A tyrosine on a strand of the target sits among hydrophobic side chains, with lysines nearby, and this is the surface our nanobody faces. The target is the autoproteolytic subunit of translesion error-prone DNA polymerase V from Pontibacter. Every structure and outcome here comes from computation, and nothing has been measured at the bench.

Here is the target: MILETVMRNINGTVFGKAYFPDMQDATEFALFGDKVACGFPSPAADYIEETINLNRHLIRNPSSTYFIKASGESMQEASIRDTDLLIVDKSIKVKNGYPIVCWLNGGFTIKTYRKEKDKVYLEPANPSYQKIELTEGMDFTFWGVVSYSIHNCLPSLP

And here is the starting nanobody: QVQLVESGGGSVQAGGSLRLSCAASGYTSLIFEMGWFRQAPGKEREGVAALDLTTGETYYADSVKGRFTVSLDNAKNTVYLQMNSLKPEDTALYYCAAGVYYPDEELDPDEYDYWGQGTQVTVSA

Predicted starting complex, target first:
């Protein structure tokens, strides 16, 4: 059972909808080996060297992982397109330059985390916007590192 | 922006127990990790234990593993160090530290941003 939670920007518009992984699915798919290092194409059926379970491949720590289905233009500053599926993991150790989901001053947002000495900055994806120094009085909560962004290259499909 | 205050130090006989507390105040929502460090006279400061405030994951120096336990009381913004089976070698000034960044080495004091004043632990033979 997937539990949906609506996350909102500071202006009250929808940031995205959060979903949790269903780890009971053991479905595996063919993962083709790359045997074309010498330039010869491989017939797909003859070169299936292993299988992949997408949950195990994409999700390192299920209890700390959730998915966000992006809504509208809410994430443009993070170079994330409408309807992209984000995988967010609260257990990933944040490093400088990592994109994070956070609650900031009454709304969810995605920013790049940057530490300089004992000061913390949140950098927008759009270079025309200024970075924000986190100072006392700001309501900041870390909600995870964005580990994957999955873009549907066929956006007209249902 | 963060203040840390340790308490609970004191003198105890070998084999005894002590519980140290570290109360955090100020802009504590910035803190990702808290750690306990110690410094004996004439020695360098060394890592003892650390706690990831997001996941609850804990880290221990080999010399204290199995004897010391670090824990968190979120309601009080307080981290504890339960020290059991104390040895004279555990005698040191114990410091609480907080990081606004996850360290690459959880027990490396150079990766922590805020420090308390320290509390003395003395273990007699």
């Amino acid at each position: 059972m997937i539990l949906e939670t609506v996350m909102r920007n500071i202006n009250g518009t929808v940031f995205g909808k959060a979903y949790f992984p269903d780890m009971q699915d053991a479905t595996e798919f063919a993962l083709f080996g790359d045997k074309v290092a010498c330039g010869f194409p491989s017939p797909a059926a003859d070169y299936i060297e292993e299988t992949i379970n997408l949950n195990r491949h994409l999700i390192r720590n299920p209890s700390s992982t959730y998915f966000i289905k992006a809504s509208g233009e809410s994430m443009q500053e993070a170079s994330i397109r409408d309807t992209d599926l984000l995988i967010v993991d609260k257990s990933i150790k944040v490093k400088n330059g990592y994109p994070i989901v956070c609650w900031l001053n009454g709304g969810f947002t995605i920013k790049t985390y940057r530490k300089e000495k004992d000061k913390v900055y949140l950098e927008p994806a759009n270079p025309s916007y200024q970075k924000i120094e986190l100072t006392e009085g700001m309501d900041f909560t870390f909600w995870g590192v964005v580990s994957y962004s999955i873009h549907n290259c066929l956006p007209s499909l249902p | 922006q963060v203040q840390l205050v340790e308490s609970g130090g004191g003198s105890v006989q070998a084999g005894g127990s002590l519980r140290l507390s570290c109360a955090a105040s100020g802009y504590t929502s910035l803190i990702f990790e808290m750690g306990w460090f110690r410094q004996a006279p004439g020695k360098e400061r060394e890592g003892v234990a650390a706690l990831d405030l997001t996941t609850g994951e804990t880290y221990y120096a080999d010399s204290v593993k199995g004897r010391f336990t670090v824990s968190l009381d979120n309601a009080k913004n307080t981290v504890y160090l339960q020290m059991n089976s104390l040895k004279p070698e555990d005698t040191a000034l114990y410091y609480c530290a907080a990081g606004v960044y996850y360290p690459d080495e959880e027990l490396d004091p150079d990766e922590y941003d805020y420090w308390g004043q320290g509390t003395q632990v003395t273990v007699s033979a």

Numbering runs sequentially along each chain, without an antibody scheme. That tyrosine is the target's Y113, and the binder's F32 rests against it, while the binder's aspartates pair with target K93, K95 and K115. Each mutant is made from the best design so far, the incumbent, and compared with it.

We begin in CDR1 with L to Y at position 30, where the leucine leans on target L134. The mutant ranks lower. It has no reliable pose, so we can only infer that the ring is too bulky here.

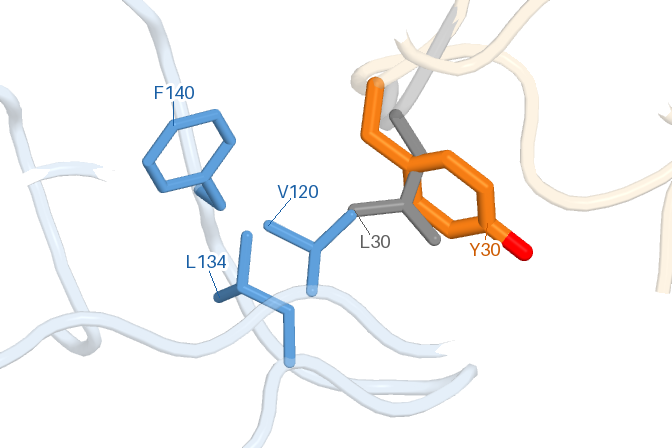
L to Y at position 30, with the old side chain gray, the new one orange, and target V120, L134 and F140 blue. Each close-up shows one of several predicted models, with close polar atoms joined by dashes; the text follows the consensus of the predictions, so the two can differ.

In CDR3, E to F at position 106 replaces a glutamate that just grazes target K93. The predicted effect is negative, and the binder's placement becomes uncertain. An acid may suit this lysine-rich neighborhood even without close contact.

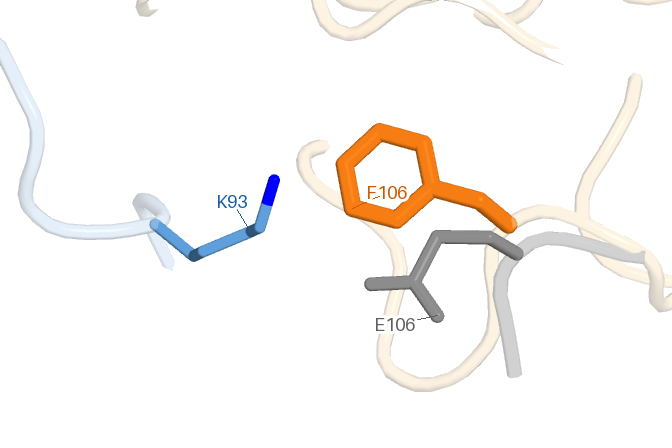
E to F at position 106, overlaid on the earlier pose near target K93.

Now take Y to D at position 102, where the CDR3 tyrosine lies against target K93 and V94. This is expected to hurt. No dependable complex emerges; perhaps a charge beside the valine costs more than the lysine repays.

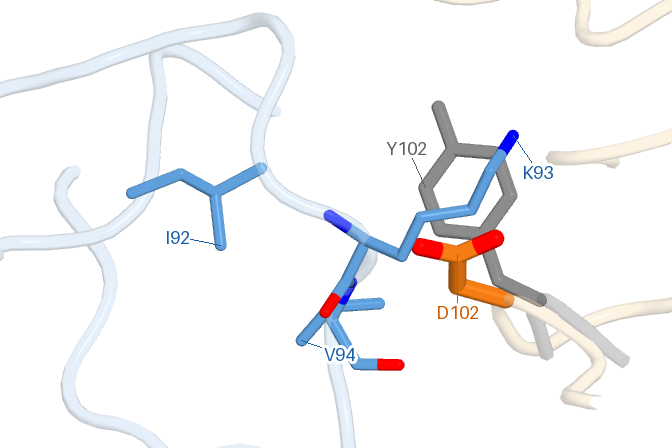
Y to D at position 102, overlaid on the earlier pose with target I92, K93 and V94.

Y to L at position 102 offers the same target residues a hydrophobic side chain. It too ranks lower, with no settled pose, which suggests that hydrophobicity alone is not what this spot needs.

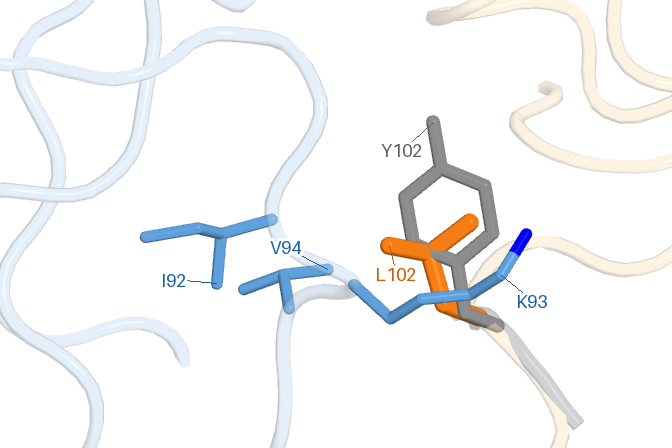
Y to L at position 102, overlaid on the earlier pose with target I92, K93 and V94.

With S to R at position 29, we replace a CDR1 serine that hydrogen-bonds to the backbone of target F140. The predicted effect is negative. The pose is unresolved, but arginine may be too long for such a close approach.

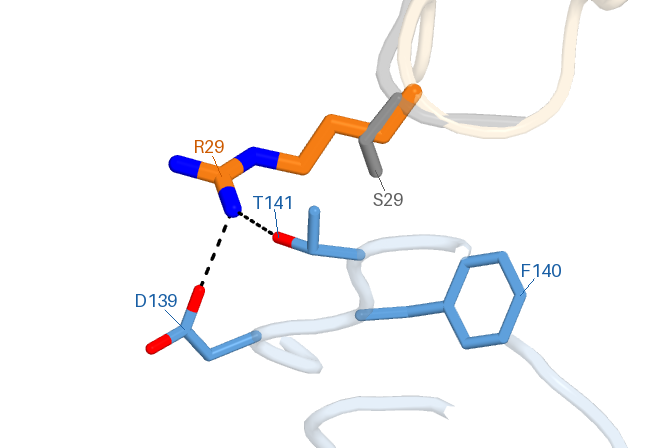
S to R at position 29, beside target D139, F140 and T141.

F to R at position 32 changes the ring nestled against target V94, Y113 and F142. The substitution is expected to hurt, and leaves no trustworthy pose. Burying a charge among those side chains is probably costly.

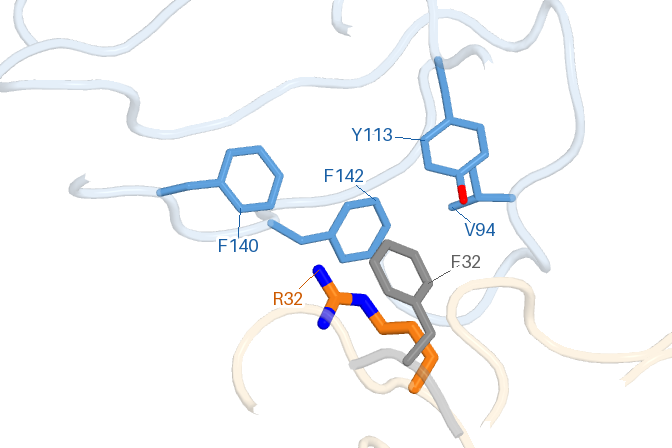
F to R at position 32, with target V94, Y113, F140 and F142.

Next comes D to Q at binder position 113, whose aspartate forms a salt bridge from CDR3 to target K115. This mutant ranks lower and cannot be placed reliably. A neutral amide presumably cannot replace the charge pairing.

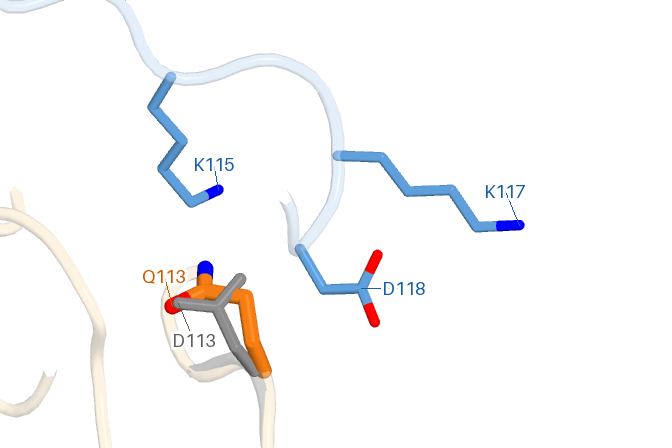
D to Q at position 113, overlaid on the earlier pose with target K115, K117 and D118.

G to N at position 26 adds a side chain where CDR1 only brushes target E136. The predicted effect is negative, with the pose in doubt. So faint a contact does not explain the result.

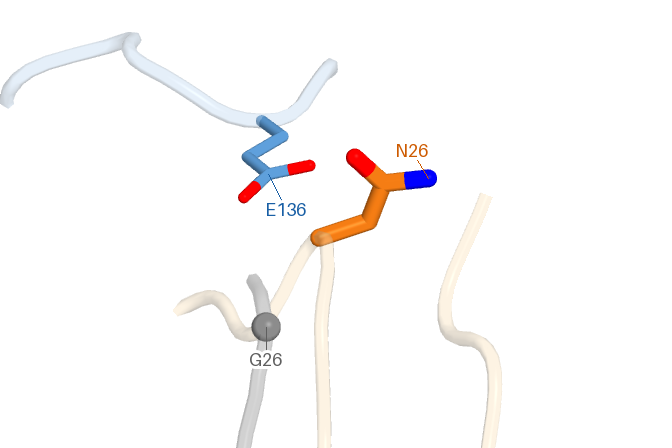
G to N at position 26, near target E136.

D to S at position 113 puts a small hydroxyl in place of the acid paired with target K115. It is expected to hurt, and no clear pose appears. Both neutral replacements fall behind, pointing to the charge as the useful feature.

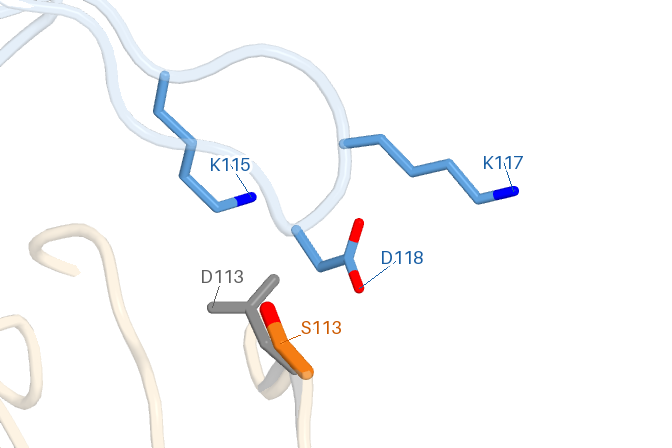
D to S at position 113, overlaid on the earlier pose with target K115, K117 and D118.

In CDR2, D to Y at position 52 replaces a salt-bridge partner of target K93. The mutant ranks about the same, so the incumbent stays. The tyrosine lies against K93, binder Y59 loses its hydrogen bond to that lysine, and binder Y101 gains contact with target Y113. Packing may roughly repay the lost polar interactions.

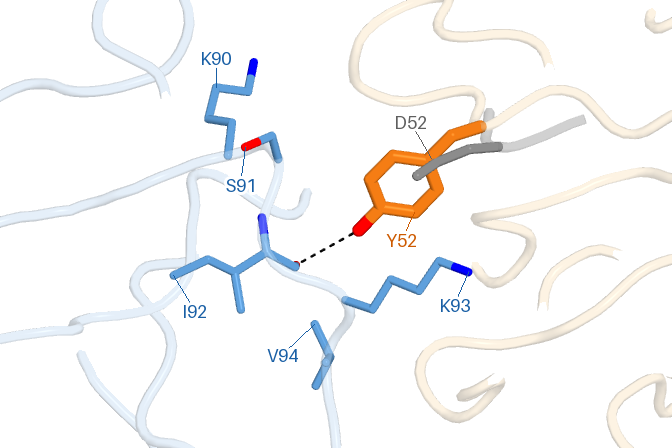
D to Y at position 52, beside target residues K90 through V94.

L to F at position 30 swaps the leucine touching target L134 for a plain aromatic ring. The predicted effect is negative, without a reliable pose. Since tyrosine also ranks lower, ring size or shape is a likelier problem than the hydroxyl.

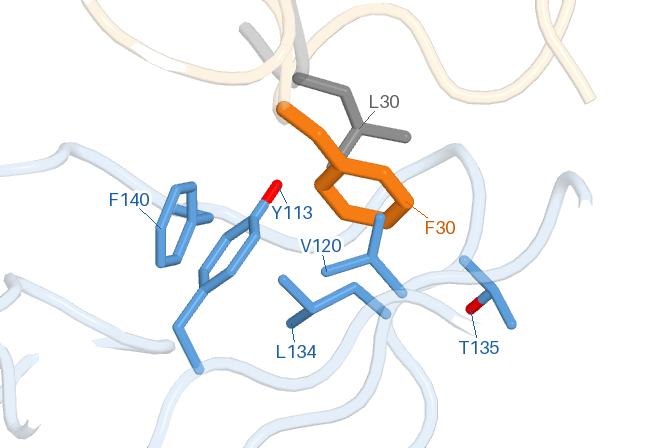
L to F at position 30, with target Y113, V120, L134 and F140.

F to W at position 32 enlarges the ring that meets target V94, Y113 and F142. This ranks lower, and its placement is uncertain. Taken with arginine, it suggests a hydrophobic pocket with little room to spare.

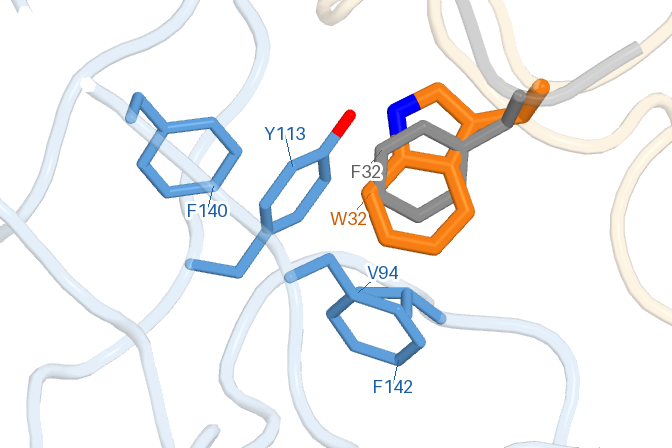
F to W at position 32, with target V94, Y113, F140 and F142.

Now consider L to I at position 30 together with Y to L at position 101. The old leucine touches target L134; the CDR3 tyrosine lies against target K95, N96 and K115 and hydrogen-bonds to the N96 backbone. The mutant ranks far higher and becomes the incumbent, carrying both substitutions forward.

Binder I30 still touches L134. L101 gives up the hydrogen bond but keeps the packing and adds target V94 and Y113, while the backbone of binder P103 gains a hydrogen bond to target K95. Leucine may seat the loop more snugly, though neither substitution is tested alone, so neither can claim the credit.

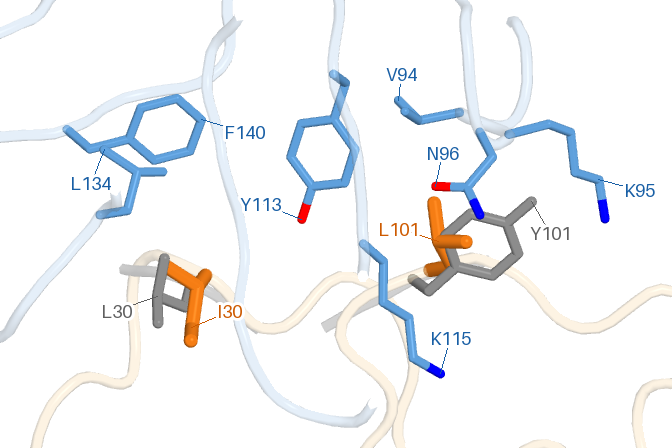
L to I at position 30 and Y to L at position 101, with target V94, K95, N96, Y113, K115 and L134.

L to E at position 101 puts an acid where leucine meets target V94, K95, N96, Y113 and K115. This is expected to hurt. Glutamate forms a salt bridge with K115 but loses V94, N96 and Y113, and binder P103 loses its hydrogen bond. Broad packing seems worth more here than an added charge pair.

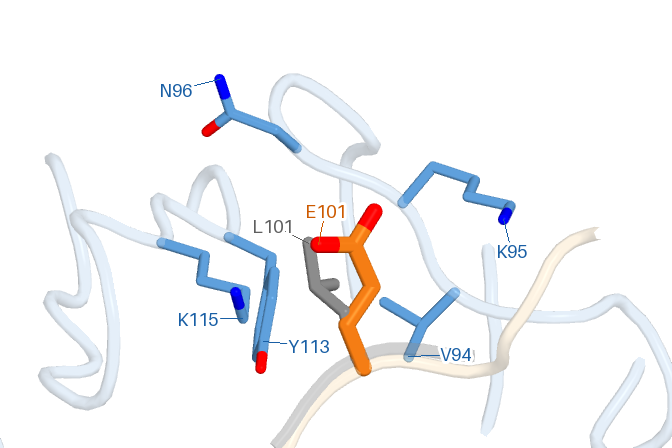
L to E at position 101, with target V94, K95, N96, Y113 and K115.

S to I at position 29 arrives with V to L at position 100. The serine bonds to target F140's backbone; the valine touches target K115 and V120, its backbone hydrogen-bonding to target Y113. Together they rank lower. I29 trades the hydrogen bond for packing against F140, while L100 keeps valine's contacts and reaches target D118. The lost bond or the added bulk could be responsible.

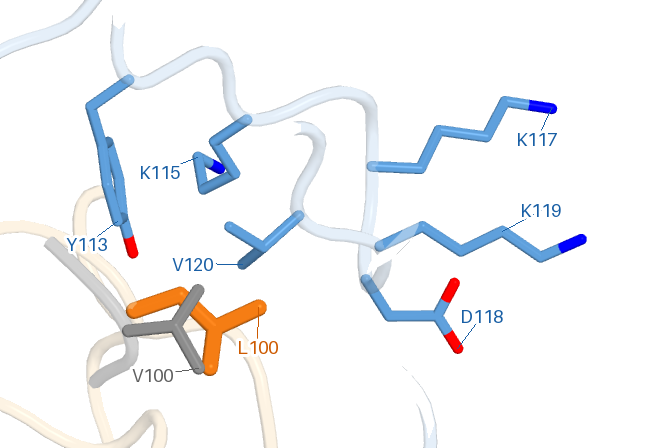
V to L at position 100, with target Y113, K115, D118 and V120.

Y to G at position 102 removes the ring lying against target K93 and V94, at a residue whose backbone now bonds to target K95. The predicted effect is positive, and this becomes the incumbent. Glycine keeps that bond and adds a backbone-to-backbone hydrogen bond with V94, although binder L101 loses its V94 contact. Glycine's flexibility may allow a main-chain fit that tyrosine, aspartate and leucine do not, though the latter two were tried in the starting design.

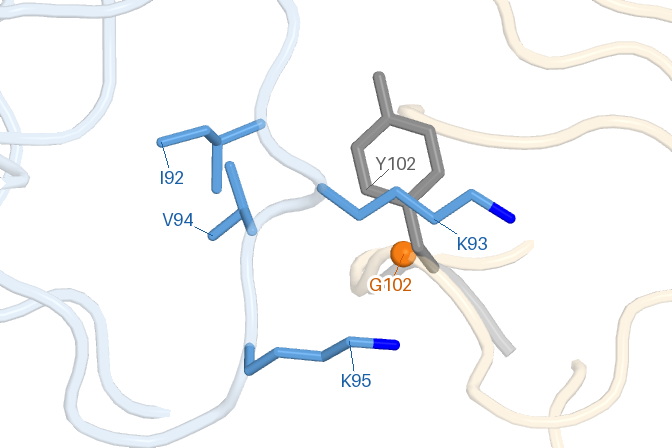
Y to G at position 102, beside target I92, K93, V94 and K95.

L to T at position 53 changes a CDR2 residue with no lasting target contact. The mutant ranks higher and takes over as incumbent. Threonine makes no steady contact either. Elsewhere, binder E57 gains a salt bridge to target K93 and binder P103 settles against that lysine, while binder D104 and E106 lose their bridges to target K95 and K93, respectively. The effect may be indirect; the contacts do not clearly explain it.

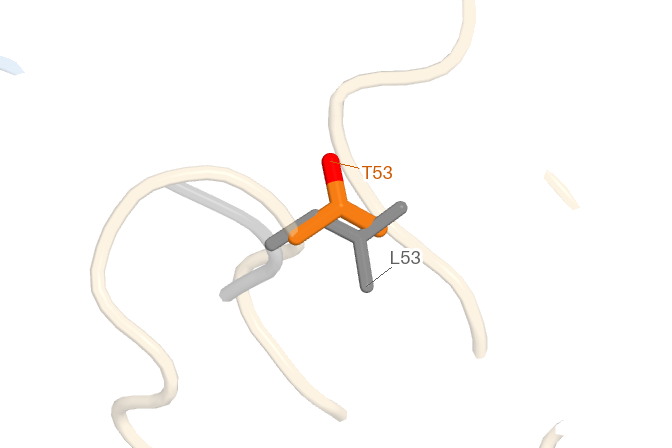
L to T at position 53, with no target residue close enough to draw.

That incumbent is the best design overall, carrying I30, T53, L101 and G102. It ranks far higher than the start, and its predicted interface is moderately confident.

Here is its sequence: QVQLVESGGGSVQAGGSLRLSCAASGYTSIIFEMGWFRQAPGKEREGVAALDTTTGETYYADSVKGRFTVSLDNAKNTVYLQMNSLKPEDTALYYCAAGVLGPDEELDPDEYDYWGQGTQVTVSA

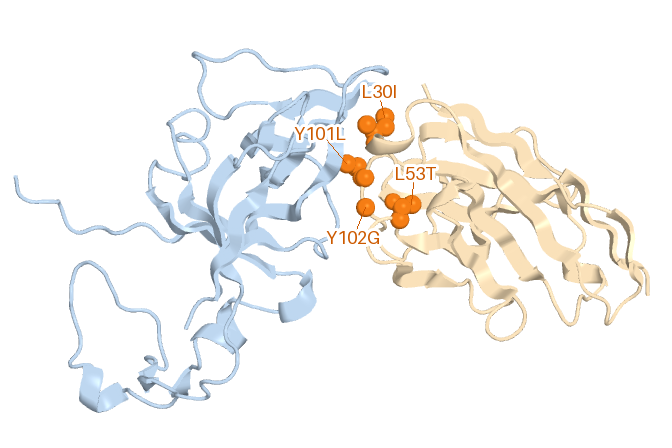
The final complex, with the target pale blue, the binder pale orange, and side chains that differ from the start as orange spheres.

So what does this target want? The predictions favor hydrophobic side chains of closely matched size: phenylalanine at binder position 32 against target V94, Y113 and F142, an aliphatic residue at 30 against target L134, and valine and leucine at 100 and 101 around target Y113 and K115. Binder Y27, never varied, covers the target loop from L134 to M138. At 102 they favor glycine, with the backbone doing the bonding.

For the target's lysines, they favor an acid at binder position 113 facing K115. Binder D52 and E57 face K93, though tyrosine does about as well at 52. They argue against rings at 30, tryptophan or arginine at 32, acids at 101 or 102, leucine at 102, and neutral residues at 113, as well as asparagine at 26, phenylalanine at 106, and probably bulk at 29.